User: The target is Stage V sporulation protein S: METLRVSGKSRPNAVAGAIAALIRTEGQLEVQAIGPAAVNQAVKALAIARSYLEGDHLDLTAQPAFVKLDLESEERTALKFVVLAHTPVR

The starting nanobody is: EVQLVESGGGLVQPGRSLTLSCAASGFISSIDHMGWYRQAPGKQRELVAAISGDNTYYADSVKGRFTISRDNAKNSIYLQMNSLRPEDTALYYCAATEWLGGYKKYWGQGTQVTVSS

Predicted structure:
């Protein structure tokens, strides 16, 4: 499963493009964000990715969870989103 | 069925460049989602780059050095690989993903890239 790390400085449209590409090719990914600014950008990117996927008759689901990340010898609690392709029935 | 043929692999020195090509043939009326993968000896196959419409993804290990592109007229994708390193040595596979009628992935046979001094 591929992982995208998002920061508070990430551009939501660019992250959404990567999310859409990964959903279309892999059917799944994980998005990781540390802190409220990064989480905001990640959620915005997920929302934008849904509009990109409409043209493919695809959607996504995202399940948030806590995760501990080792960053430069520090353990930090972050949020991850397990993102899965969803094929609408209608 | 869909057939994918990779080309452009070879032996190169570190720091040099290669361009890989993948031509899709057969029934390909809706192959819009393609990617490059690689597998080094003793390792799992990993996604290197993906392209779908105007959207792209790059693995962190290749970002800034590799560029994926598509030529829709030729039903082909390319991987421009710059600043090659020994750790880029692998068998490179092209794959295409189709969602019509369910998730299905088509693989090429691979092309070898060897980066050695």
């Amino acid at each position: 499963m591929e992982t995208l790390r998002v920061s508070g400085k990430s551009r939501p449209n660019a992250v959404a493009g990567a999310i859409a590409a990964l959903i279309r090719t892999e059917g799944q990914l994980e998005v990781q964000a540390i802190g409220p600014a990064a989480v905001n950008q990640a959620v915005k990117a997920l929302a934008i990715a849904r509009s990109y996927l409409e043209g493919d008759h695809l959607d996504l689901t995202a399940q948030p969870a806590f995760v501990k990340l080792d960053l430069e010898s520090e353990e930090r609690t972050a949020l991850k989103f397990v993102v899965l392709a969803h094929t609408p029935v209608r | 069925e869909v057939q994918l043929v990779e080309s452009g692999g070879g032996l190169v020195q570190p720091g040099r460049s290669l361009t890989l090509s993948c031509a899709a043939s057969g029934f390909i009326s809706s192959i819009d989602h393609m990617g490059w993968y690689r597998q080094a000896p003793g390792k799992q196959r990993e996604l290197v780059a993906a392209i779908s419409g105007d959207n792209t993804y790059y693995a962190d290990s290749v970002k800034g050095r590799f560029t994926i592109s598509r030529d829709n007229a030729k039903n082909s994708i390319y991987l421009q690989m710059n600043s090659l390193r020994p750790e880029d040595t692998a068998l490179y596979y092209c794959a295409a993903t189709e969602w019509l009628g369910g998730y299905k992935k088509y693989w090429g046979q691979g092309t070898q890239v060897t980066v050695s001094s």

Where do they meet?

Advisor: The site centres on target Arg24, Thr25 and Glu26 at the end of a helix, with neighbouring strands and loops. All structures and binding outcomes here are computed predictions, not measurements. Numbering runs sequentially along each chain rather than following an antibody scheme.

User: The first round edits the binder's CDR2 with S52A. What happens?

Advisor: Ser52 lies against target Arg24, hydrogen bonding through both side chain and backbone. Predicted affinity decreases sharply with alanine. No reliable pose emerges, suggesting that the starting design depends on that hydroxyl.

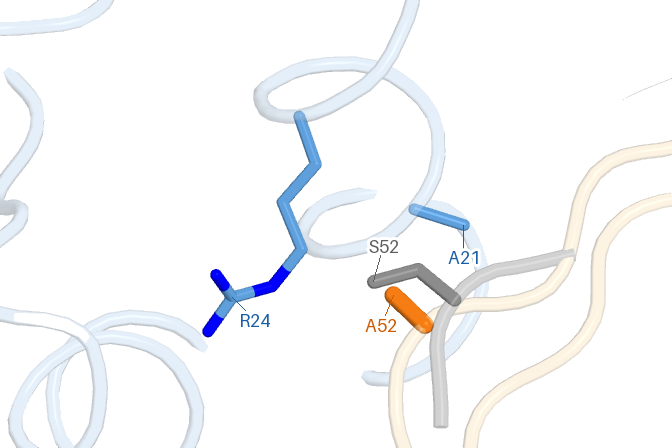
S52A beside target Ala21 and Arg24, with the old side chain gray, the new one orange and target residues blue. Each close-up shows one of several predicted models, with close polar atoms joined by dashes; the discussion ignores those that don't recur across predictions.

User: What about S52W?

Advisor: This replaces the same contacts with target Arg24 and is predicted to be strongly deleterious. The binder finds no convincing placement, perhaps because tryptophan crowds the helix.

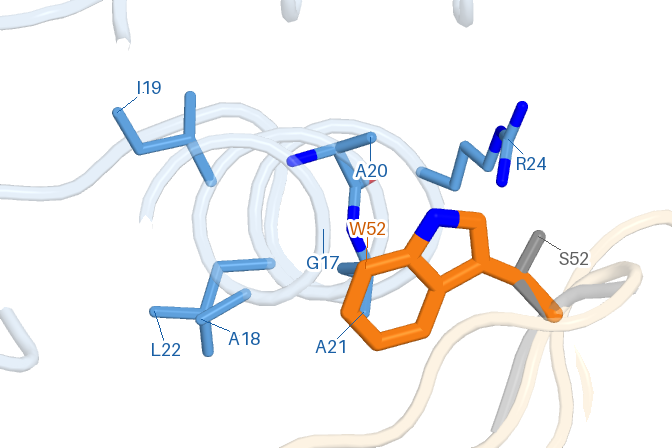
S52W overlaid on the earlier pose, near target Gly17 through Leu22 and Arg24.

User: And S52N?

Advisor: Serine's bonding to target Arg24 is again at stake, and the edit is predicted to diminish binding greatly. The pose is uncertain; polarity alone apparently cannot replace serine's size and geometry.

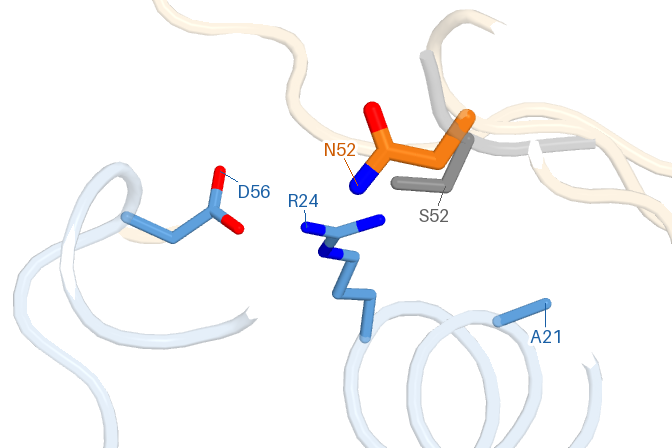
S52N overlaid on the earlier pose, near target Ala21, Arg24 and Asp56.

User: How does Y103S fare in CDR3?

Advisor: Tyr103 hydrogen bonds to the backbone of target Thr25 and rests against Glu26. Predicted affinity decreases steeply, so the start remains the working design. There is no dependable pose, but serine may be too short to reach those partners.

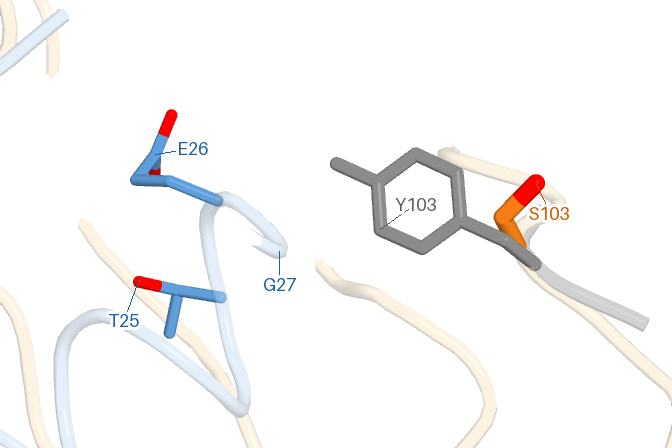
Y103S overlaid on the earlier pose, near target Thr25, Glu26 and Gly27.

User: What does H33G do in CDR1?

Advisor: His33 leans on target Arg24. The edit is predicted to boost binding greatly and enters the working design. Gly33 only grazes target Thr25, while binder Trp99 gains contact with target Thr87. Binder Asn55 and the Ser52 backbone lose hydrogen bonds to target Arg24, so relief of crowding may outweigh those bonds.

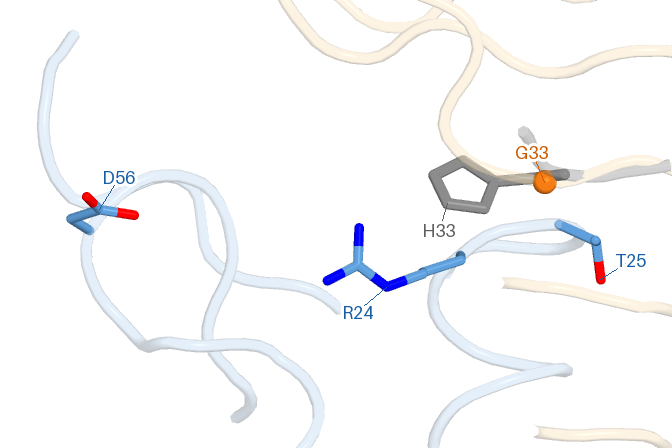
H33G beside target Arg24, Thr25 and Asp56.

User: What follows from Y103G?

Advisor: Tyr103 still bonds to the target's Thr25 backbone. Glycine is predicted to be deleterious. It makes no lasting contact, presumably for lack of reach. Binder Trp99 loses target Thr87, although binder Asn55 picks up target Tyr52.

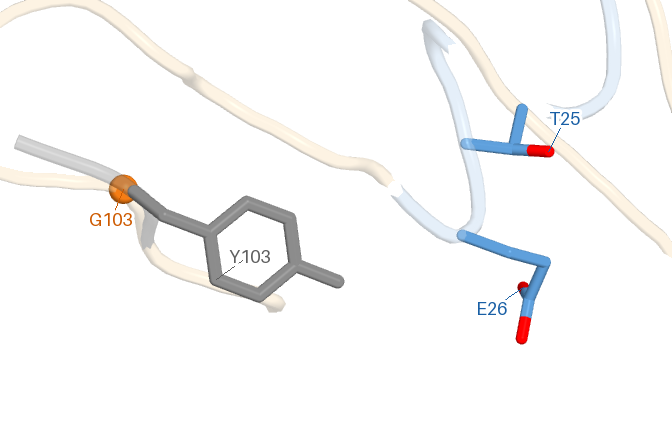
Y103G beside target Thr25 and Glu26.

User: And W99D, also in CDR3?

Advisor: Trp99 hydrogen bonds to the target's Arg24 backbone and covers its Gly27, Leu58, Ala85 and Thr87. A large decrease in predicted affinity follows. The binder docks differently, with Asp99 hydrogen bonding to target Gln41 and forming a salt bridge with Lys44. A small, charged group probably cannot replace the ring on that largely nonpolar patch.

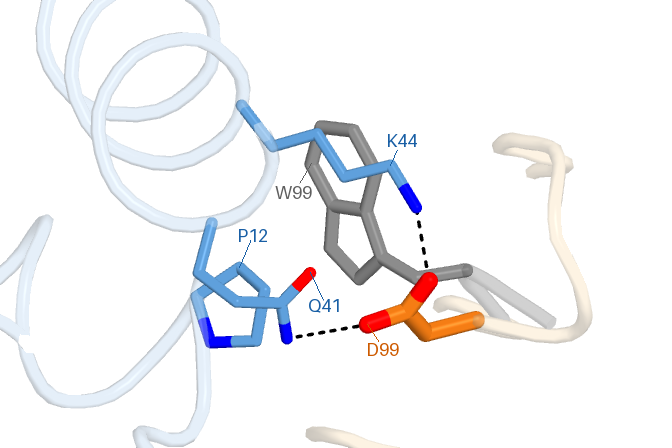
W99D near target Pro12, Gln41 and Lys44, with the old binder overlaid on the new pose.

User: The next round is D32K, in CDR1. What changes?

Advisor: Asp32 forms a salt bridge with target Arg24 and a hydrogen bond with His57. Reversing the charge is predicted to be neutral and is not kept. Lys32 meets target Asp56, while binder Asn55 and the Ser52 backbone regain their bonds to target Arg24, possibly compensating.

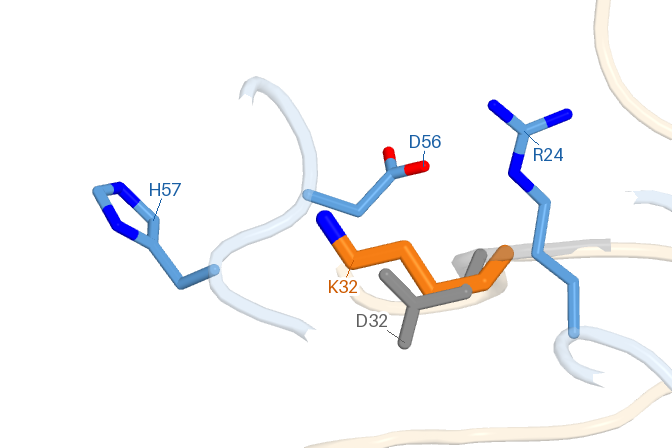
D32K beside target Arg24, Asp56 and His57.

User: What about Y103K?

Advisor: Tyrosine's contact is its hydrogen bond to the target's Thr25 backbone. Predicted affinity increases, and Y103K joins H33G in the working design. Lys103 bonds to the backbone of target Glu26, and binder Asn55 adds contact with target Ala20. Unlike serine or glycine, lysine offers a donor on a long chain, and its charge may suit this acidic neighbourhood.

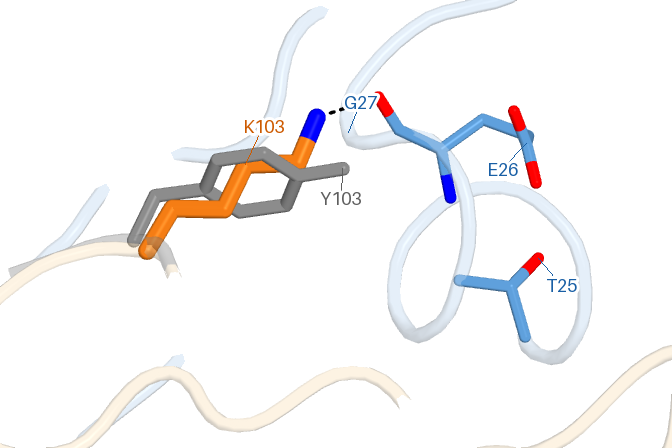
Y103K beside target Thr25, Glu26 and Gly27.

User: How does N55D fare in CDR2?

Advisor: Asn55 nestles against target Gly17, Ala20 and Tyr52. Aspartate is predicted to diminish binding severely. No trustworthy pose results; since the shapes are similar, the cost may lie in partly burying a charge or losing the amide donor.

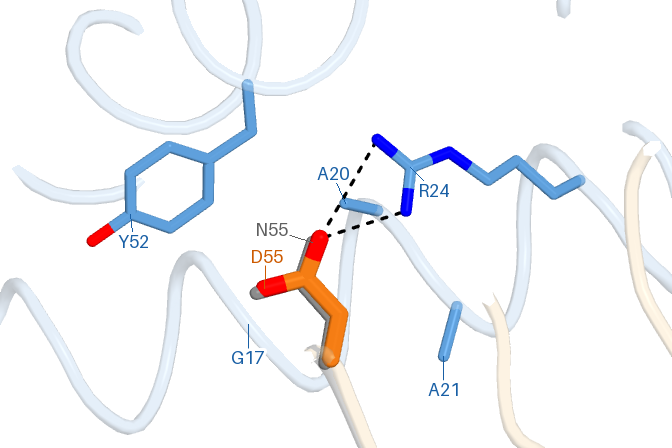
N55D beside target Gly17, Ala20, Arg24 and Tyr52.

User: And K105Y in CDR3?

Advisor: Lys105 bonds to the target's Thr25 backbone and forms a salt bridge with its Glu26. Here predicted affinity decreases. Tyrosine keeps the hydrogen bond but loses the charge pairing, the likely cause. Binder Asn55 also slips off target Ala20.

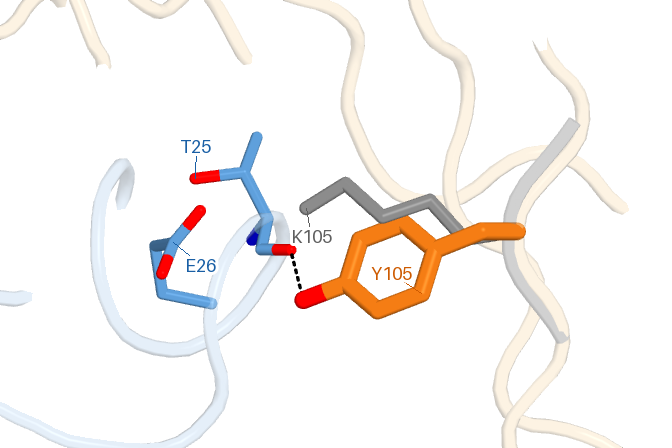
K105Y beside target Thr25 and Glu26.

User: What does A50H do in CDR2?

Advisor: Ala50 sits against target Thr25. Histidine is predicted to be highly deleterious. The complex has no clear arrangement, plausibly because a ring cannot fit where the methyl group does.

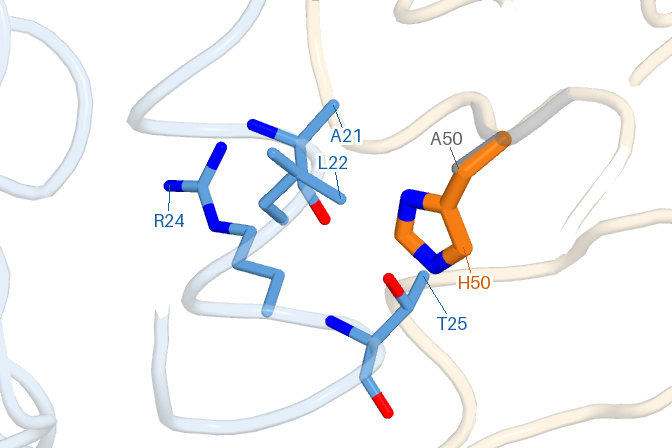
A50H overlaid on the earlier pose, near target Ala21, Leu22, Arg24 and Thr25.

User: What about D32N?

Advisor: In the current working design, Asp32 hydrogen bonds to target His57. Predicted affinity holds about steady, and aspartate stays. Asn32 touches target Arg24 and bonds to Asp56. Binder Asn55 and the Ser52 backbone recover bonds to target Arg24, while contact with target Ala20 disappears. These exchanges seem to cancel.

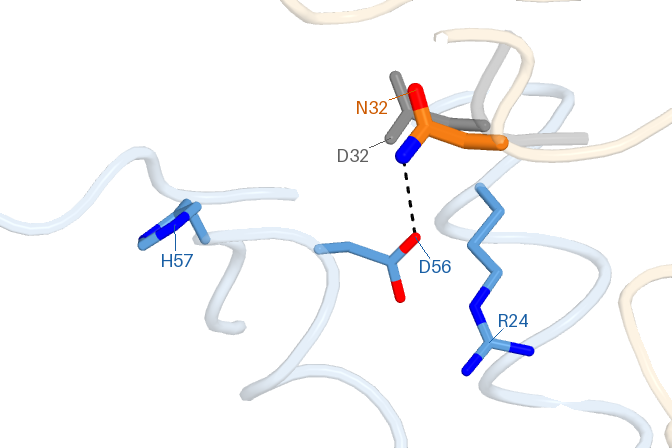
D32N beside target Arg24, Asp56 and His57.

User: This round is Y57F, in CDR2. What happens?

Advisor: Tyr57 contacts target Glu2, Leu4, Ala18 and Leu22, and hydrogen bonds to that glutamate. The edit is predicted to be neutral and is not carried forward. Phenylalanine loses only the hydrogen bond, suggesting that the ring does the work.

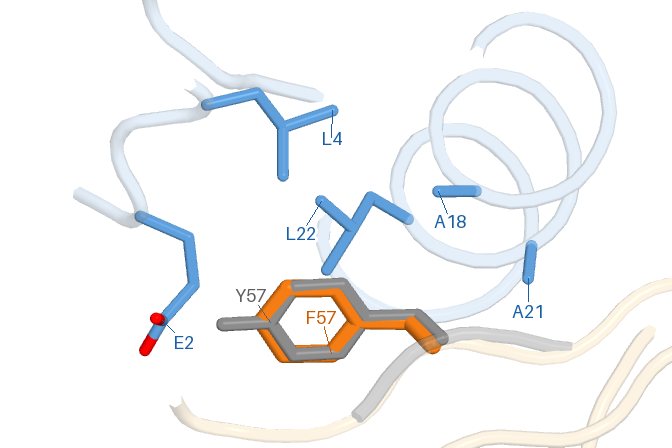
Y57F beside target Glu2, Leu4, Ala18 and Leu22.

User: What does S52A do in this working design?

Advisor: Ser52 touches target Arg24 and hydrogen bonds to it through the side chain. This time alanine is predicted to be beneficial, and it is kept. Ala52 still touches that arginine, which gains a salt bridge from binder Asp32. Binder Leu100 meets target His57, while binder Tyr57 loses its bond to target Glu2. With H33G and Y103K present, the hydroxyl appears dispensable, though neither edit can be credited alone.

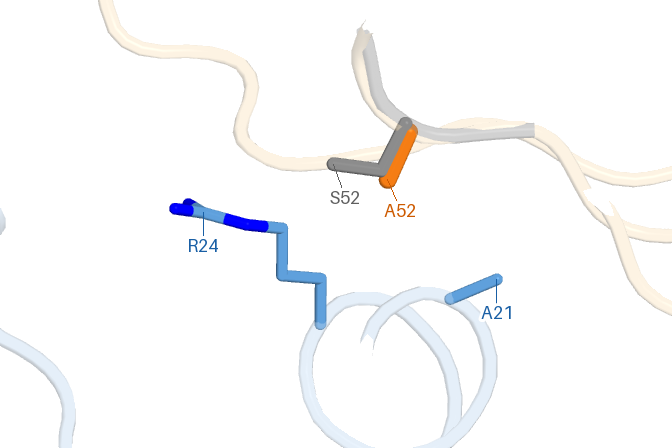
S52A beside target Ala21 and Arg24.

User: And T56W in CDR2?

Advisor: Thr56 only brushes target Gly17, Ala18 and Ala21. Predicted binding is essentially unchanged, so threonine remains. Tryptophan is just as peripheral, which may explain the tolerance, although binder Asp32 and Leu100 lose contact with target Arg24 and His57, respectively.

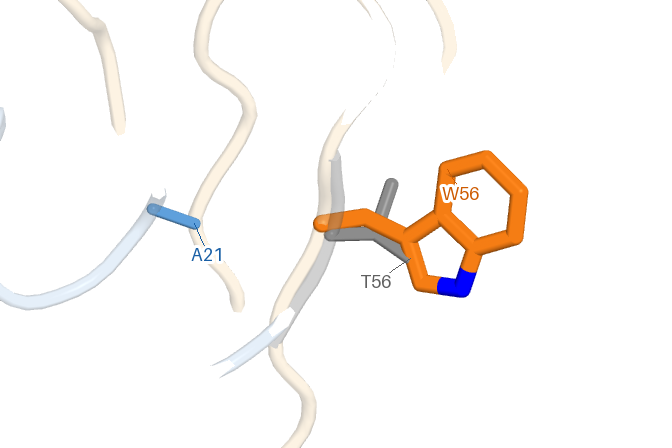
T56W beside target Ala21.

User: How does A52Y fare?

Advisor: Ala52 rests on target Arg24. Predicted affinity decreases dramatically. No credible pose appears, and as with tryptophan here, excess bulk is the likely problem.

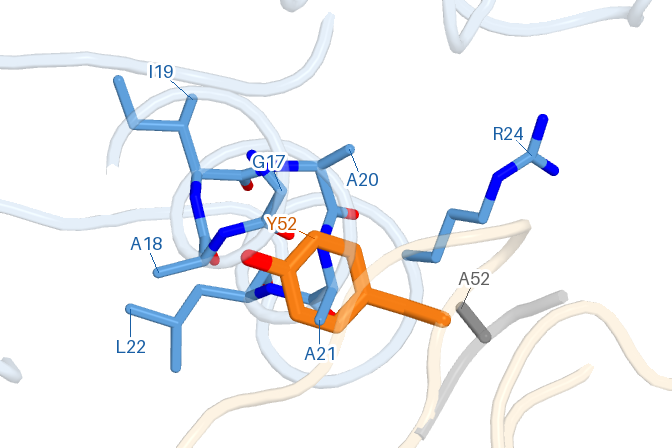
A52Y overlaid on the earlier pose, near target Gly17 through Leu22 and Arg24.

User: What about G33E?

Advisor: Gly33 makes only glancing contact with target Arg24 and Thr25. Glutamate is predicted to diminish binding greatly. Its placement is unresolved, but the space may be too tight, despite the arginine's complementary charge.

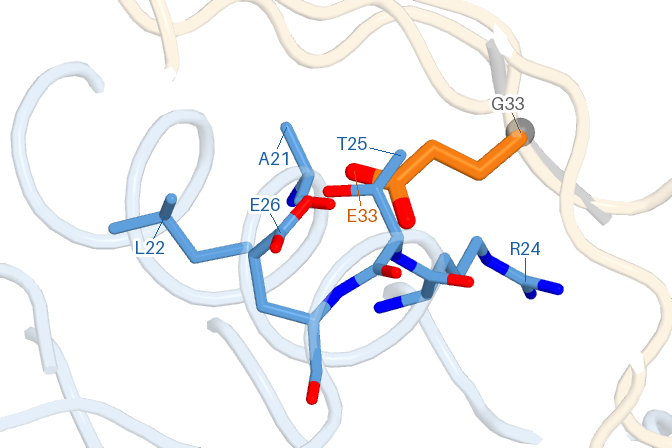
G33E overlaid on the earlier pose, near target Arg24, Thr25 and Glu26.

User: Which design ranks highest overall?

Advisor: The one carrying H33G, S52A and Y103K, with a confidently modelled interface and far higher predicted affinity than the start: EVQLVESGGGLVQPGRSLTLSCAASGFISSIDGMGWYRQAPGKQRELVAAIAGDNTYYADSVKGRFTISRDNAKNSIYLQMNSLRPEDTALYYCAATEWLGGKKKYWGQGTQVTVSS

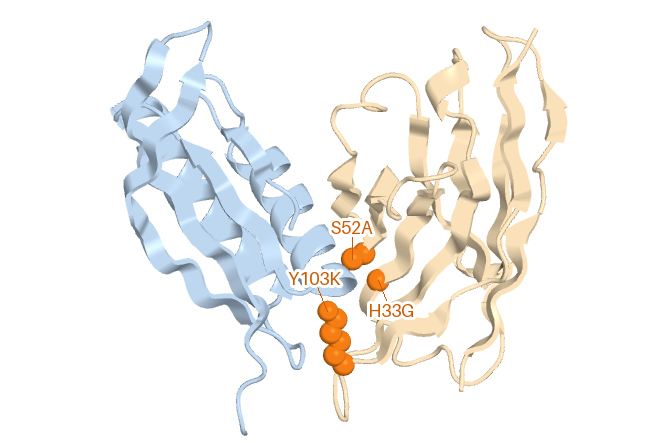
The final complex, with the target pale blue, the binder pale orange and side chains that differ from the start as orange spheres.

User: What does this target want from a binder?

Advisor: The predictions favor two aromatic anchors: binder Trp99 over target Leu58 and Ala85, and tyrosine or phenylalanine at binder position 57 against target Leu4 and Leu22. They favor lysines at binder positions 103 and 105, bonding to the backbone at the helix end, with Lys105 also pairing with target Glu26. Binder Tyr37, Leu47 and Thr97 contact that region too, but remain untested.

Facing the helix, the preferred binder residues are small or uncharged: Gly33, Ala50, Asn55 and, once Gly33 and Lys103 are present, Ala52. Positions 32 and 56 tolerate the edits tried. The predictions disfavor larger side chains at 33, 50 and 52, aspartate at 55 or 99, short residues at 103, and losing the positive charge at 105.